User: The target is DUF1508 domain-containing protein: MGMFVISKRQNGDYKFVFTSRKGKTIFTSIGLKKKQDCKTMINGLAGHIHQFSFRKKSTPSGKHYFRLIKDGFVLATSRKYSTPLMLSKGIDEILKYLPEAETLDFSENDDIFKDDNKLVEQPNSL

The starting nanobody, numbered sequentially along its chain, is: EVQLLESGGGEVQPGGSLRLSCAASGFTVGDYFMSWYRQAPGKQREWVSTIIPSGYTQYAESVKGRFTISRDNAKNTLYLQMSSLRAEDTAVYYCATWDLGVSRSRGGGFAYWGQGTLVTVKP

Backbone model:
Amino acid sequence: MGMFVISKRQNGDYKFVFTSRKGKTIFTSIGLKKKQDCKTMINGLAGHIHQFSFRKKSTPSGKHYFRLIKDGFVLATSRKYSTPLMLSKGIDEILKYLPEAETLDFSENDDIFKDDNKLVEQPNSL
Amino acid sequence: EVQLLESGGGEVQPGGSLRLSCAASGFTVGDYFMSWYRQAPGKQREWVSTIIPSGYTQYAESVKGRFTISRDNAKNTLYLQMSSLRAEDTAVYYCATWDLGVSRSRGGGFAYWGQGTLVTVKP
């Protein structure tokens, strides 16, 4: 029910997002040089989601988000949530629906899949 | 067969430098997430650094500014340049590849590991 979406940035890097059942972005991956790296990471997430950690963070303005982490390496950053409860529901969505999610590949078309939410800037993707 | 062989460990004084190497076979290091981990005696293995195919790197907070991960695709080798070494850096250092998409079986590992190379920073 939730969905992975692969797209290509203007700089030529690939990324993917995981979306809720209503199409809202839950998290955005780091930038990846190859489309196959997106596919490989998606497969690893779907097969091994319980080996990944959700590190919860707060902004100075009181918003809440998480980083998706393997052993310390940050793979993705969530959208910002207004409350810790909403953040927890986003994590619950991942644990429940990510293992069965299908993947859409829009990387051959720049931004054809418009999202009302702007992509969350990834603090560690620099 | 995937194989990883670490080398370059040894004894060093505080403030010293070492360069660790990890020779890989059975796959191309530039195509995978490549990581260094370390394990001090009596402690859990901890993540040190990762480089991904795009060349993007991340480091554990304890080593930022002192350690540099790199690779040489022509030699199929991963490196860890360590400087400003401290006693708490004493550990067996392991290189590992993330088995992203190679194994999807129940029994398949998520990563392949080397045998490790010992780094000792004398007090």

Model: None of these binders has been made or tested, so all structures and binding effects are predictions.

User: I need a binder at least as good as the starting reference. Does the G30S, S54D candidate clear that bar?

Model: Yes, it is predicted to match it, so the reference stays. Binder S54 only grazes target K33, whereas D54 hydrogen-bonds to its backbone and rests against target K33 and K34. D54 also makes a backbone hydrogen bond to target D37, but their like charges may offset the gains. Binder R104 adds contacts with target A46 and A101, while binder position 30 has no lasting contact either way.

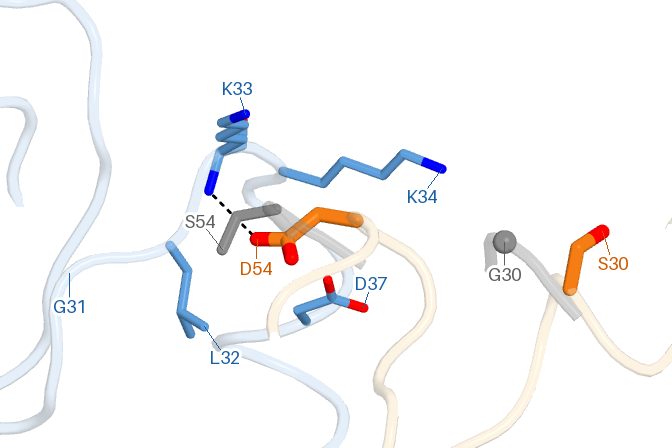
S54D and G30S are shown with target K33, K34 and D37, with old side chains gray, new ones orange and target residues blue. Dashes in these pictures mark polar contacts in a single prediction; the discussion ignores those that don't recur across predictions.

User: Would you expect F33I with L100Y to help the binder engage the target?

Model: No, they should hinder engagement. Binder F33 lies against target M41, while I33 meets target T40 instead. Binder position 100 touches T40 as either leucine or tyrosine. Losing the aromatic contact with methionine may be the cost, though neither mutation is isolated.

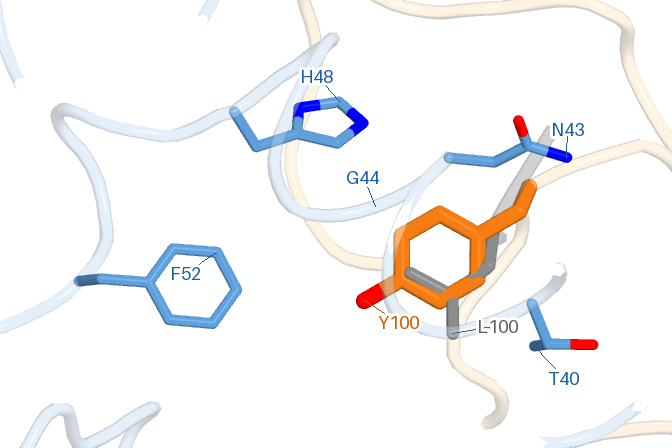
L100Y is shown with target T40, H48 and F52.

User: Is the I52F, Q58W candidate a stronger binder than the reference?

Model: No, it is predicted to be far weaker. Binder I52 and Q58 both contact target F73, and Q58 hydrogen-bonds to the backbone of target V74. The candidate has no reliable placement, perhaps because two larger rings crowd this patch.

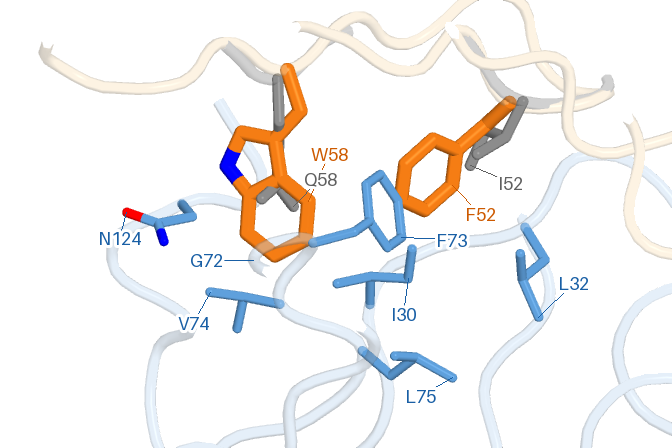
Q58W and I52F are overlaid on the reference pose near target F73 and V74.

User: Give me a call on W98K with V102S: keep, cut, or indifferent?

Model: Cut; predicted binding worsens sharply, with no dependable pose. Binder W98 sits against target K70, F73 and L75, while binder V102 has no regular partner. Lysine removes the ring and could put a positive charge beside target K70.

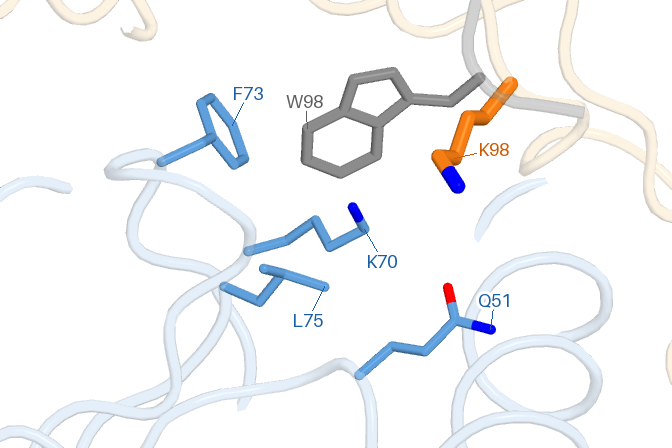
W98K is overlaid on the reference pose near target K70, F73 and L75.

User: Does the G30I, L100Q candidate bind more tightly than the reference?

Model: No, less tightly, by prediction. Binder position 30 still makes no lasting contact, and binder Q100 touches target T40 as leucine does. A polar amide may suit that spot less well, but the contacts don't explain the loss.

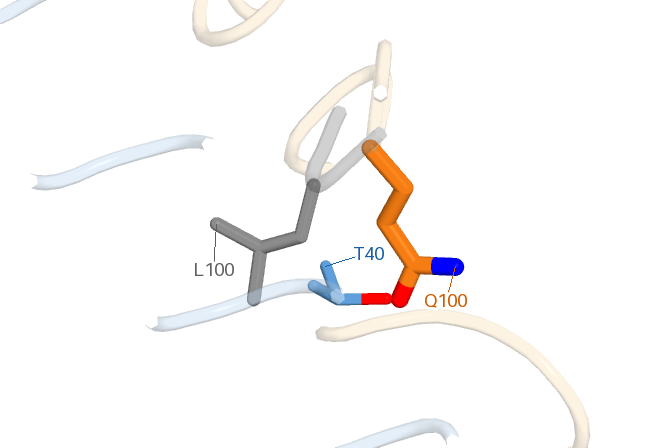
L100Q is shown with target T40.

User: Is the T50K, G101T candidate at least as good as the reference?

Model: No, it is predicted to fall far short, and its position is uncertain. Binder T50 meets target F73, where a long, charged lysine probably fits poorly. Binder G101 has no stable contact, but glycine may allow a bend that CDR3 needs.

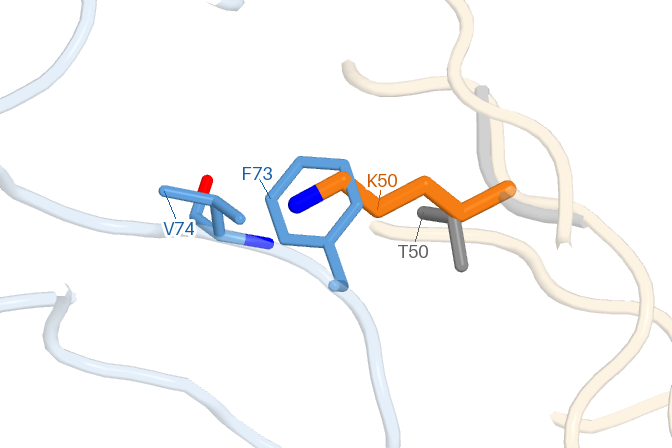
T50K is overlaid on the reference pose near target F73 and V74.

User: Would you expect I52F with P53I to help engagement?

Model: No, they should hinder it severely. In the reference, binder I52 contacts target F73 and binder P53 brushes target D37. The candidate has no trustworthy pose. Both candidates carrying I52F fare badly, suggesting limited room, although each includes another mutation.

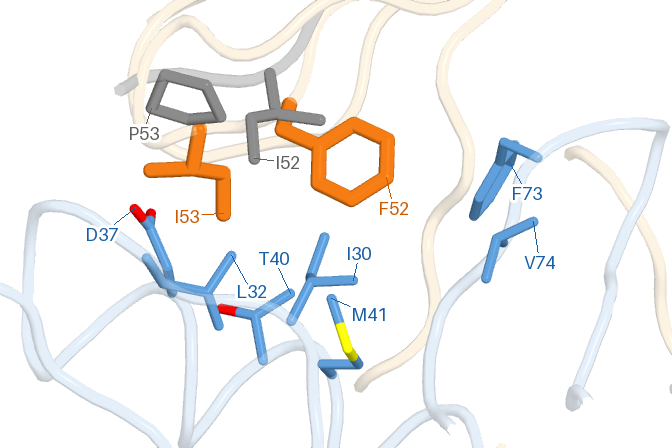
I52F and P53I are shown with target D37, M41 and F73.

User: Is the P53W, W98Q candidate stronger than the reference?

Model: No, it is computed to be much weaker, with no settled binding mode. Glutamine removes the binder ring that meets target K70, F73 and L75, while tryptophan adds bulk near target D37. Either could be responsible.

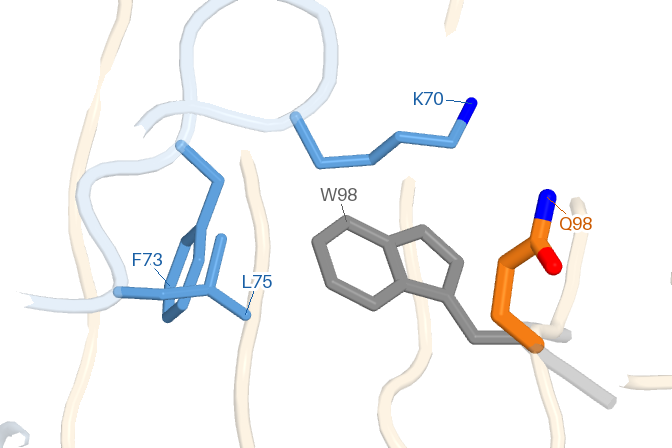
W98Q is overlaid on the reference pose near target K70, F73 and L75.

User: Keep, cut, or indifferent on I52A with G101A?

Model: Cut; modelled binding worsens. Shortening binder I52 loses its contact with target F73, and binder position 101 remains without a steady partner. Alanine is probably too small at 52, though G101A could also disturb its loop.

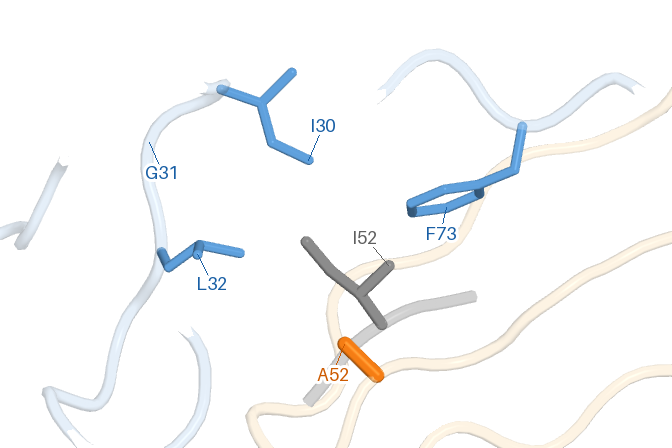
I52A is shown with target I30, L32 and F73.

User: Does the T50M, G101N candidate bind more tightly?

Model: No, it is expected to bind far less tightly and cannot be placed reliably. Methionine is uncharged, so length may be the problem where binder T50 meets target F73. However, this candidate also replaces binder G101, just as the T50K candidate does.

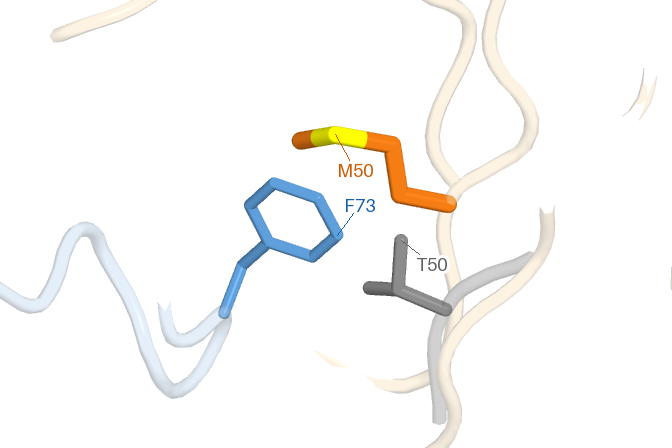
T50M is shown with target F73.

User: I need to at least match the reference. Does S54D with W98F manage that?

Model: Yes, and it is predicted to surpass it by a wide margin, becoming the new reference. Binder D54 again engages target K33, K34 and D37. Binder F98 keeps target K70 and F73 but gives up L75. The pose shifts, binder D99 gains a backbone hydrogen bond to target K70, and binder L100 reaches target F52. Since S54D is about neutral alongside G30S, the smaller ring plausibly lets CDR3 settle better, though the mutations may cooperate.

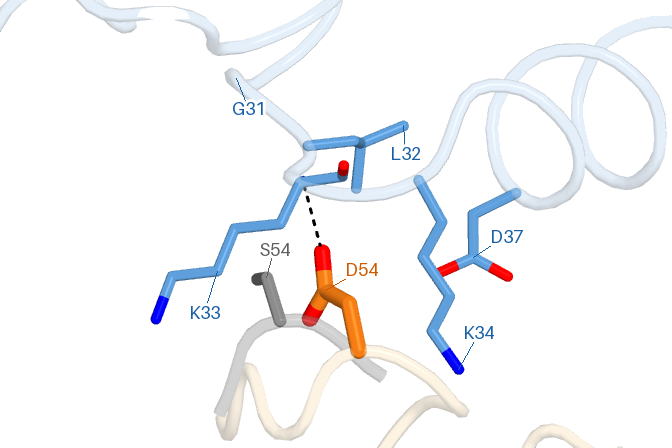
S54D is shown with target K33, K34 and D37.

User: Would you expect F98N with D99L to help this new reference?

Model: No, they should greatly hinder engagement, and no convincing pose emerges. Asparagine removes the binder's ring from target K70 and F73. Binder D99 bonds to K70 through its backbone, which leucine retains, so any harm there may be indirect.

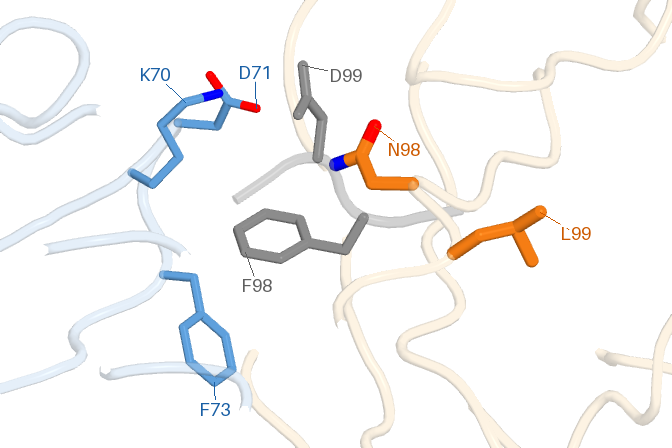
F98N and D99L are overlaid on the reference pose near target K70, D71 and F73.

User: Is the F98K, L100W candidate a stronger binder?

Model: No, it is predicted to be far weaker, with its placement unresolved. Lysine again replaces a binder ring beside target K70, and tryptophan may overfill the space binder L100 occupies against target T40 and F52.

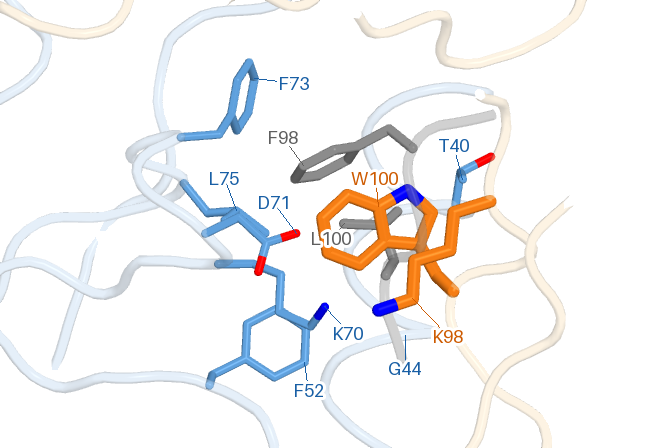
L100W and F98K are overlaid on the reference pose near target T40, F52, K70 and F73.

User: What is your call on P53T with V102S?

Model: Keep; predicted binding improves, and this becomes the reference. Binder P53 rests against target D37, whereas T53, with its hydroxyl, hydrogen-bonds to it. Binder position 102 loses a glancing contact with target H48, and binder L100 gains target M41. The new hydrogen bond is a likely contributor, but the mutations are not separated.

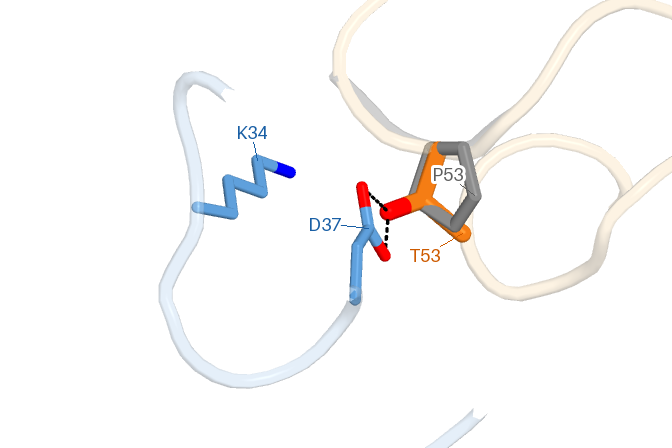
P53T is shown with target K34 and D37.

User: Does the T53Q, G101S candidate bind more tightly than that?

Model: No, far less tightly in the prediction, with no clear pose. Glutamine may be too long to reproduce binder T53's bond to target D37. Binder G101 only skims target H48 and Q51, but serine could restrict the loop.

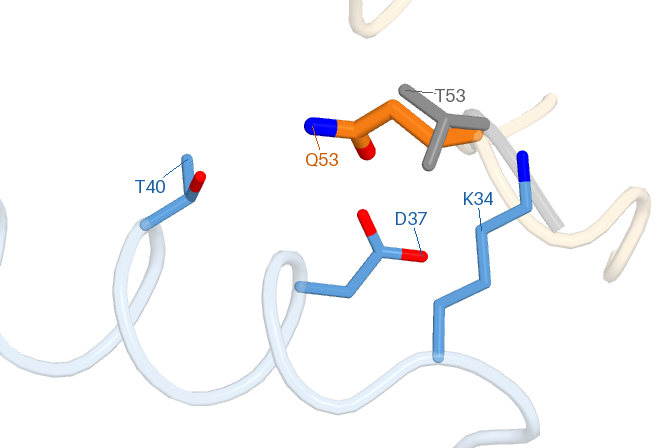
T53Q is overlaid on the reference pose near target K34, D37 and T40.

User: Does F33N with T50V clear the bar set by the reference?

Model: No, it is predicted to fall far below it and lacks a reliable pose. Binder F33 now spans target D37, T40 and M41, which a small asparagine is unlikely to cover. Valine keeps the size of binder T50 beside target F73 but drops its hydroxyl, so it may contribute too.

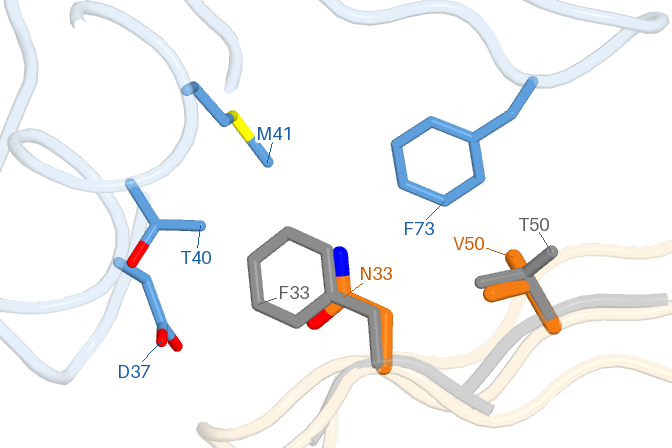
F33N and T50V are overlaid on the reference pose near target D37, T40, M41 and F73.

User: Would you expect Y56N with G101D to help engagement?

Model: No, they should hinder it. Binder Y56 lies against target I30 and F73, and N56 holds neither. Binder D101 loses glycine's faint touch on target H48 and Q51. The pose shifts, separating binder F33 from target T40 and costing binder D54 its contact with target K34 and backbone bond to D37. The tyrosine may help brace the interface.

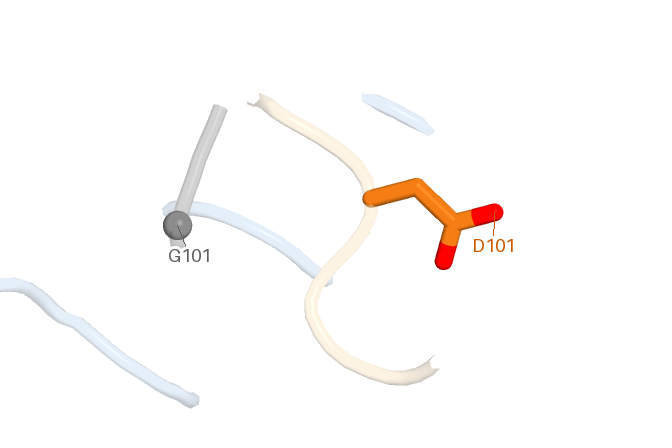
G101D is shown with no target residue close enough to draw.

User: Which design is best overall, and what does this target want?

Model: The best carries P53T, S54D, W98F and V102S, and is predicted to bind far better than the start, with a confidently modelled interface: EVQLLESGGGEVQPGGSLRLSCAASGFTVGDYFMSWYRQAPGKQREWVSTIITDGYTQYAESVKGRFTISRDNAKNTLYLQMSSLRAEDTAVYYCATFDLGSSRSRGGGFAYWGQGTLVTVKP

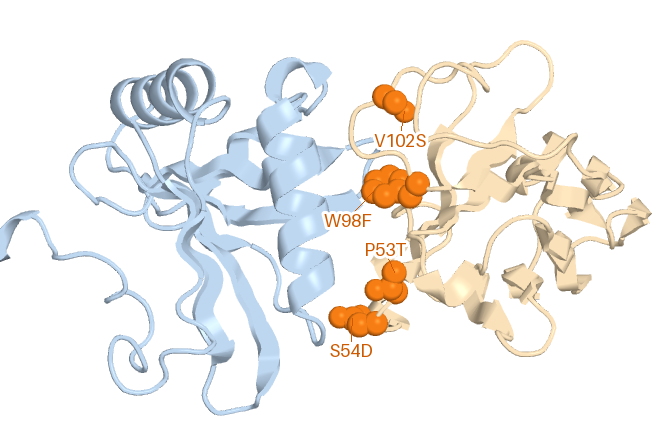
The final complex shows the target in pale blue, the binder in pale orange and the mutated side chains as orange spheres.

The predictions favor surrounding target F73 with binder W47, T50, I52, Y56, Q58 and F98. That suggests a compact residue at 50, a medium hydrophobic one at 52 and rings at 56 and 98, with phenylalanine apparently preferable to tryptophan at 98. Binder F33 and L100 supply an aromatic and an aliphatic side chain against the target helix at T40 and M41.

Around that core, they favor hydrogen bonds from binder Y37 to target D71, binder T53 to target D37, binder D54 and Q58 to the target backbone, and the backbone of binder D99 to target K70.

They disfavor long side chains at binder positions 50 and 53, a ring at 52, polar replacements at 98, and giving up F33, Y56, L100 or G101. Because the mutations all come in pairs, each of these preferences remains an inference.